The target is PTS sugar transporter subunit IIB, from Bacillota.

Target sequence: MAIVGVRIDDRLIHGQVCGYWIPQYKVERILIVDNEVCNDEARKTALKFGCPQSCKLSIFDSTKAADKLIRKIDEGIRVMLLAQGPKPFLELVQKGYHLDEICIGNMSTRQGAKQIKKTVYVTEEDKKDFLELSKLGVKLYLQEKPTDGKEDLVNLL

Starting minibinder: MKTLKEALRELGENPNAKDEDVVEAAKAEGYDQLVKFARVVLKMSHLSRRGKAKAFKTFLRMQR

Predicted structure:
């Protein structure tokens, strides 16, 4: 299995993902890890419509995603992991799936969130989850576009 | 003429809301993809009217 990217983006599949990241990494499958969207036919409909036809889409909760990833059922294909925030990825790591790094692209403002970068707002719960991921050895970096430099997230928390 | 936001709210809350209002509001936004999405999602019989409005709102966020 080739995990070619691990990204947080609160809009999940949108212009930057479709225009930059899918082509950049030659992504063959997007695996969205989200405990709510996986049971939401309306949001799944929009995501399926927006996903390029060249790319397969799977939407799982963190338990099913961890099982599939640990079993390496996607062996031989280029997979991008995508979530709206840090919690689903923290749950993957806590369930035994190893992640080397996570790219933070976009996290929109919402109640209780503090801006740490132009396109990244974090709540106290997000901060807690990011810090836990860092303690577990996961490298966290900000990068909106592939041509941007990587910036360490933890230093800004 | 209803804005897209108003048309989507009516779609989800008013059983007498007309699908045409959503299509016309999507046309007024000037994006061909919004009109294409509207025509596809409004025909989906497995989604409730509220579900269709939610799907459209999700798609709009993806376009930002």
């Amino acid at each position: 299995m080739a995990i070619v990217g691990v990204r947080i983006d609160d809009r999940l599949i949108h212009g930057q993902v479709c225009g930059y990241w899918i082509p950049q990494y030659k992504v063959e499958r997007i695996l969205i890890v989200d405990n709510e969207v996986c049971n939401d036919e309306a949001r799944k409909t929009a995501l399926k419509f927006g996903c390029p036809q060249s790319c397969k889409l799977s939407i799982f909760d963190s338990t099913k995603a961890a099982d599939k990833l640990i079993r390496k059922i996607d062996e031989g294909i280029r997979v991008m992991l995508l979530a709206q925030g840090p919690k689903p990825f923290l749950e993957l790591v806590q369930k035994g799936y190893h992640l080397d790094e996570i790219c933070i692209g976009n996290m929109s403002t919402r109640q209780g969130a503090k801006q740490i970068k132009k396109t990244v707002y974090v709540t106290e719960e997000d901060k807690k989850d990011f810090l836990e991921l860092s303690k577990l050895g996961v490298k966290l970096y900000l990068q909106e576009k592939p041509t941007d430099g990587k910036e360490d997230l933890v230093n800004l928390l | 003429m209803k804005t897209l936001k108003e048309a989507l709210r009516e779609l989800g809350e008013n059983p007498n809301a007309k699908d045409e209002d959503v299509v016309e509001a999507a046309k007024a936004e000037g994006y061909d993809q919004l009109v294409k999405f509207a025509r596809v999602v409004l025909k989906m019989s497995h989604l409730s009217r509220r579900g269709k409005a939610k799907a459209f709102k999700t798609f709009l966020r993806m376009q930002r």

Every structure and binding outcome here is a computed prediction, with no measurement behind it.

## Candidate 1: position 58

If T58S were adopted in helix 4 of the starting binder, our first template, would it be worth keeping?

Result: No, predicted binding declines. T58 rests against the target's R43 and A46, whereas serine, one methyl group smaller, reaches only R43. The binder's R61 also loses a hydrogen bond to the backbone of target D10. Threonine's methyl probably helps fill the space over A46.

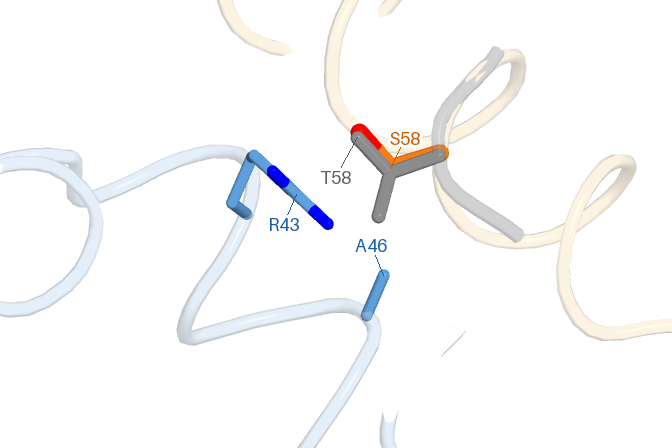
T58S beside target R43 and A46, with the old side chain gray, the new one orange and target residues blue. Here and below, any dashes link polar atoms that lie close in one sampled model; a bond that most other predictions lack is treated as absent in the text.

## Candidate 2: positions 36, 47 and 61

What is the net effect on binding when the template receives K36A, L47F and R61Q?

Result: A large predicted loss, with no reliable bound arrangement. In the template, K36 touches target F49, the binder's loop residue L47 touches target E41, and R61 forms a salt bridge with target D10. Neutral glutamine cannot supply that charge pairing, though any of the three replacements could contribute.

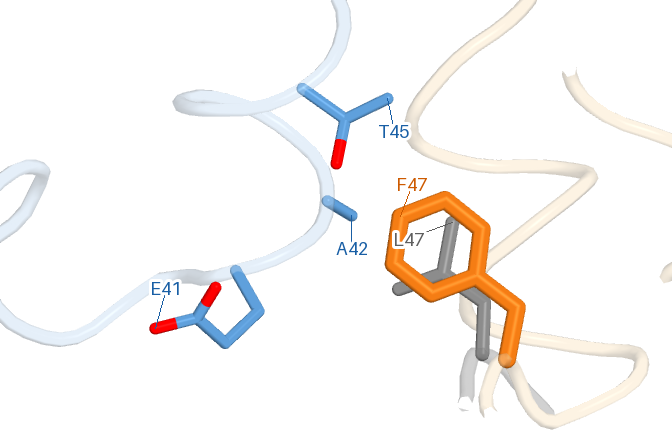
L47F near target E41, A42 and T45, with the variant laid onto the earlier design's pose.

## Candidate 3: positions 36, 59 and 64

Would K36F, F59Y and R64K together be considered an affinity-maturing change?

Result: No, they erode predicted affinity. Positions 36 and 59 still meet target F49, and K64 retains the backbone hydrogen bond to target R11. Elsewhere, the binder's K54 fits less closely against target D40, and R61 loses its bond to the backbone of target D10. These indirect losses point to no single replacement.

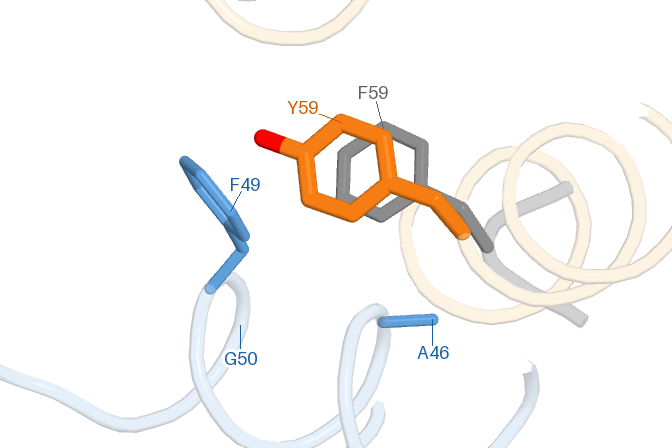
F59Y beside target A46, F49 and G50.

## Candidate 4: position 22

Does V22L, in helix 2, affect how the binder binds the target?

Result: It seems to: predicted binding improves. Neither valine nor leucine has a lasting contact with the target, but the binder's F37 now reaches target T45. The larger leucine may adjust how the binder's helices sit together. This candidate becomes the template.

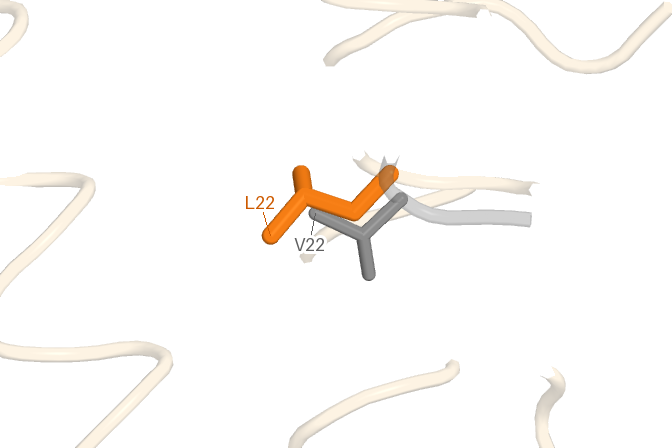
V22L, with no target residue close enough to draw.

## Candidate 5: positions 33 and 63

Would a variant with Q33D and Q63V outcompete the template for the target?

Result: Yes, the prediction is that it would. Position 33, in helix 3, only grazes target F49 before and after, and position 63, in helix 4, makes no steady contact. The binder's R61 gains a backbone hydrogen bond to target R11, so the benefit may be indirect. Both replacements enter the template, their separate contributions unknown.

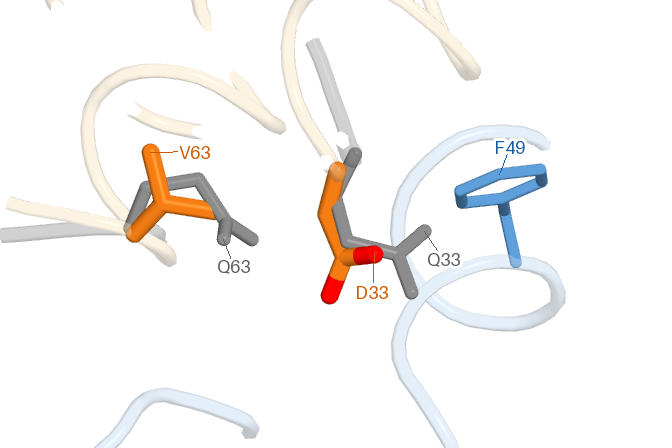
Q33D and Q63V, with target F49.

## Candidate 6: positions 37, 59 and 64

Is the combination of F37L, F59Y and R64Q harmful or helpful to the complex?

Result: Very harmful, as modelled. In helix 3, F37 spans target T45, A46 and F49, while leucine keeps only F49. Y59 stays on target F49 but trades A46 for G50, and Q64 lacks the backbone hydrogen bond to target R11. Thinner coverage of the target's helix and a looser binder tail could both matter.

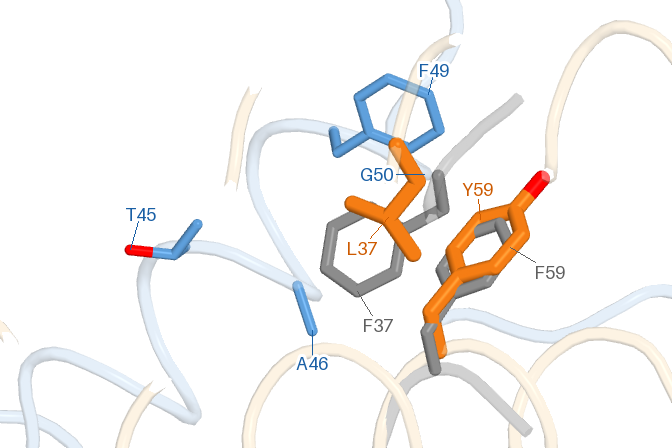
F59Y and F37L against target T45, A46, F49 and G50.

## Candidate 7: positions 36 and 54

If K36R and K54R were adopted, would they be worth keeping?

Result: No, binding is expected to decline. R36 touches target F49 as lysine does. In helix 4, R54 keeps the salt bridge to target D40 and the contact with A42, but no longer lies against R43. Leaving that like charge might seem helpful, so the lost packing may count for more, although neither replacement is tested alone.

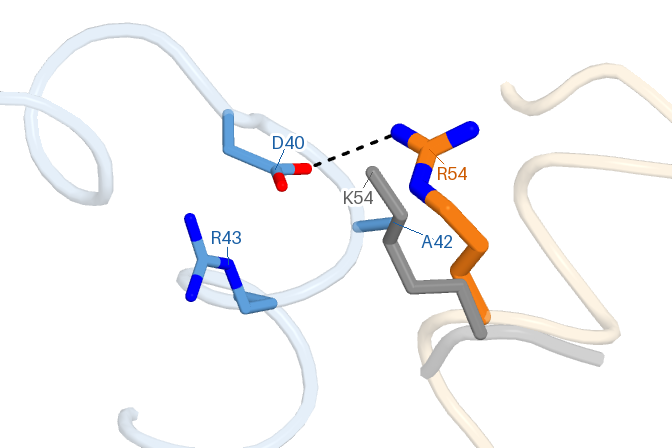
K54R among target D40, A42 and R43.

## Candidate 8: positions 50, 51 and 56

What is the net effect of adding R50K, G51D and F56L to helix 4 of the template?

Result: A net gain in predicted binding. Binder positions 50 and 56 have no steady target contact in either form. Glycine at 51 merely brushes target A42, whereas aspartate settles against it. That added contact is a plausible contributor, but the other replacements could act through the fold. All three are carried into the template.

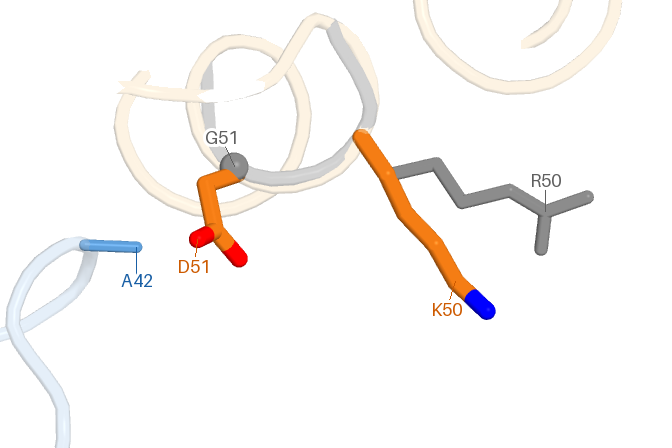
G51D and R50K, with target A42.

## Candidate 9: positions 37, 61 and 64

Would F37A, R61K and R64S together count as affinity maturation?

Result: No, they sharply erode predicted affinity. The binder adopts a different pose. Without the ring, A37 only skims target A42 and A46, while K61 and S64 lose the hold on target D10 and R11. Weakening two parts of the interface at once probably lets the binder shift.

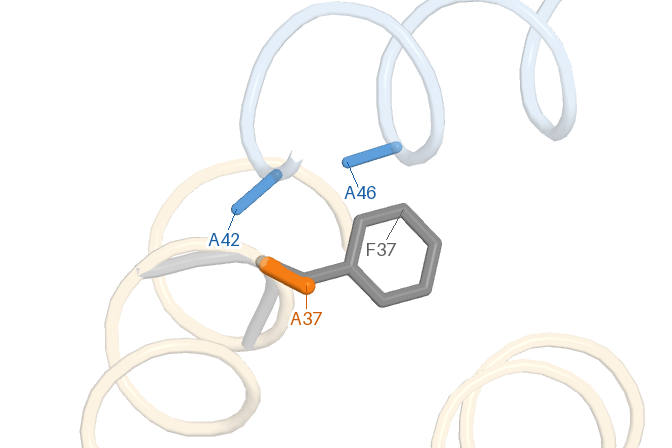
F37A near target A42 and A46, with the old binder laid onto the new pose.

## Candidate 10: position 64

Does R64Y, at the binder's last residue, affect binding?

Result: It seems to: predicted binding weakens greatly. The backbone hydrogen bond from R64 to target R11 gives way to a glancing contact, and the binder's F59 loses target A46. Although that bond uses the main chain, the side chain apparently influences where the tail sits. Lysine preserves the bond in candidate 3, suggesting that a long, positive side chain helps position it.

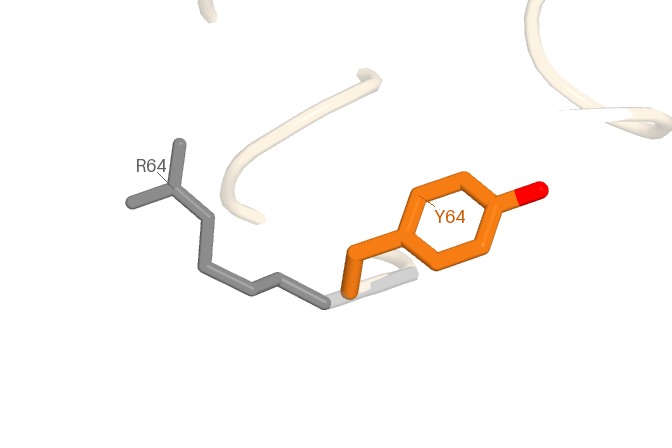
R64Y, with no target residue near enough to draw.

## Candidate 11: position 51

Would the D51E variant outcompete the template?

Result: Plausibly not; they look evenly matched in the prediction. The longer glutamate keeps the charge but only brushes target A42, and the binder's M62 loses contact with target H14. Neither contact seems decisive here. The template keeps D51.

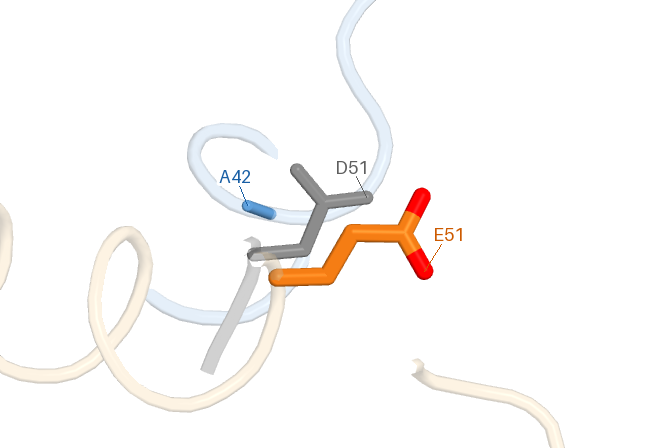
D51E beside target A42.

## Candidate 12: positions 33, 44 and 61

Are D33E, M44V and R61L, taken together, harmful or helpful?

Result: They are predicted to be very harmful. Position 33 still just grazes target F49. The shorter V44 loses the contact that methionine makes from its loop to target T45. L61 keeps the backbone hydrogen bond to target R11, but gives up the packing there and the salt bridge with D10. Either shortened reach or lost charge could be costly.

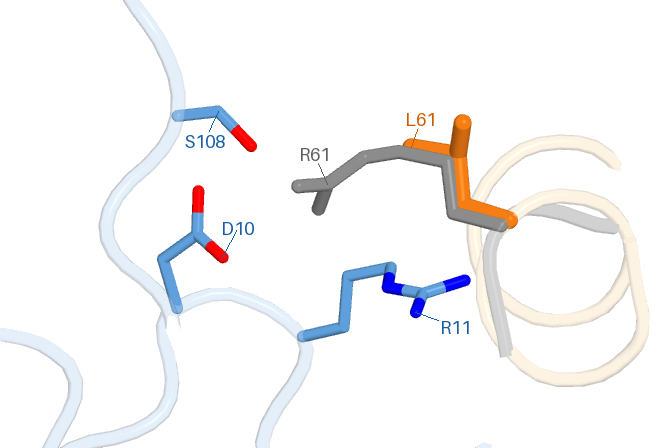
R61L near target D10, R11 and S108.

## Candidate 13: positions 41 and 61

If V41T and R61D were adopted, would they be worth keeping?

Result: No, predicted binding declines steeply. In helix 3, T41 loses valine's faint contact with target T45. D61 retains only the backbone hydrogen bond to target R11 and puts a negative charge where arginine pairs with target D10. Charge reversal is the likelier cause, though V41T may contribute.

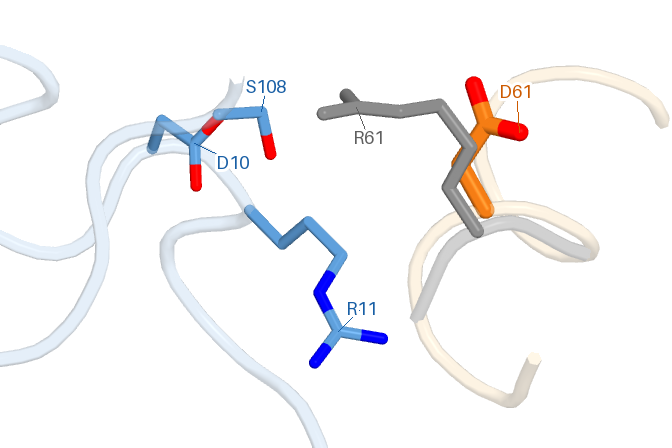
R61D near target D10, R11 and S108.

## Candidate 14: position 37

What is the net effect on binding when the template receives F37Y?

Result: A large predicted loss. No dependable pose emerges, so tyrosine's contacts are unknown. F37 lies across target T45, A46 and F49, a largely nonpolar patch, where an added hydroxyl may lack room or a hydrogen-bond partner. With the leucine and alanine variants in mind, both size and nonpolar character appear to matter.

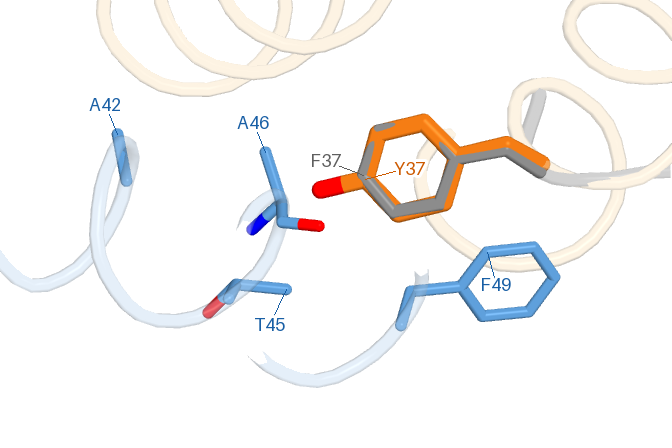
F37Y with target A42, T45, A46 and F49.

## Candidate 15: positions 61 and 62

Would R61D with M62F be an affinity-maturing change?

Result: No, predicted affinity falls sharply, and the binder cannot be placed with confidence. In the template, flexible M62 nestles among the target's I13, H14, A46 and L47, where a rigid ring may fit poorly. However, R61D also removes the salt bridge to target D10, so the cost of M62F alone is unknown.

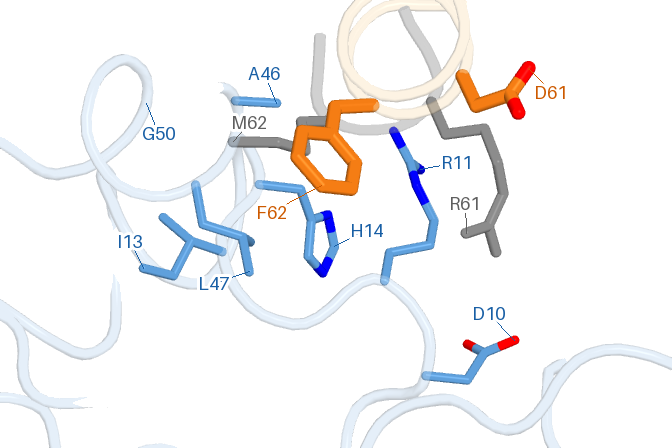
M62F and R61D near target D10, R11, I13, H14, A46, L47 and G50.

## Candidate 16: positions 36, 51 and 64

Do K36Y, D51M and R64W together affect how the binder binds?

Result: They seem to: predicted binding weakens greatly, leaving no trustworthy pose. In the template, K36 grazes target F49, D51 rests on target A42, and R64 bonds through its backbone to target R11. An aromatic residue at 64 echoes candidate 10, but the three effects cannot be separated.

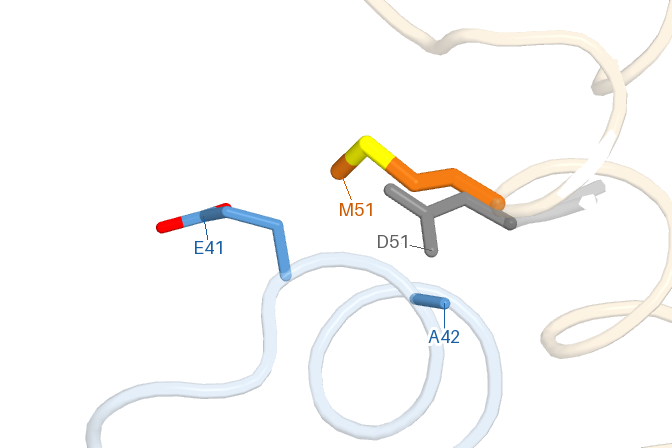
D51M near target E41 and A42.

## What the target favors

The best design is candidate 8, carrying V22L, Q33D, R50K, G51D, F56L and Q63V. It is predicted to bind far better than the start, with a confidently modelled interface.

Final minibinder: MKTLKEALRELGENPNAKDEDLVEAAKAEGYDDLVKFARVVLKMSHLSRKDKAKALKTFLRMVR

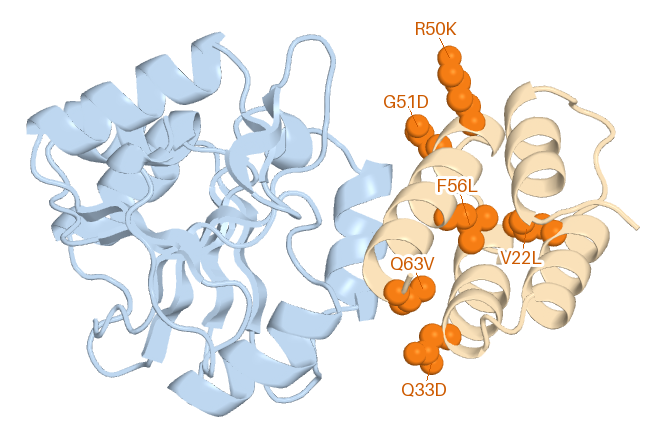
The whole final complex, with the target pale blue, the binder pale orange and side chains that differ from the start as orange spheres.

The predictions favor a close, mostly nonpolar fit along the target helix bearing A42, T45, A46 and F49. The binder supplies phenylalanines at 37 and 59, threonine at 58, and support from V40, M44 and A55. Its M62 extends this surface to target I13, H14 and L47. The clearest evidence concerns F37 and T58, where adding a hydroxyl or removing a methyl, respectively, lowers predicted binding.

Around that surface, the predictions favor positive side chains facing the target's aspartates: K54 for D40 and R61 for D10. Every candidate replacing R61 fares far worse, though always with other replacements present. Arginine is also favored at 64, whose backbone bonds to target R11, while position 51 accepts either aspartate or glutamate.

The changes to avoid are shrinking F37 or making it polar, trimming T58, removing the charge at 61 and placing an aromatic ring at 64. The predicted gains all come from replacements at the rim of the interface or away from it, with the central side chains left intact.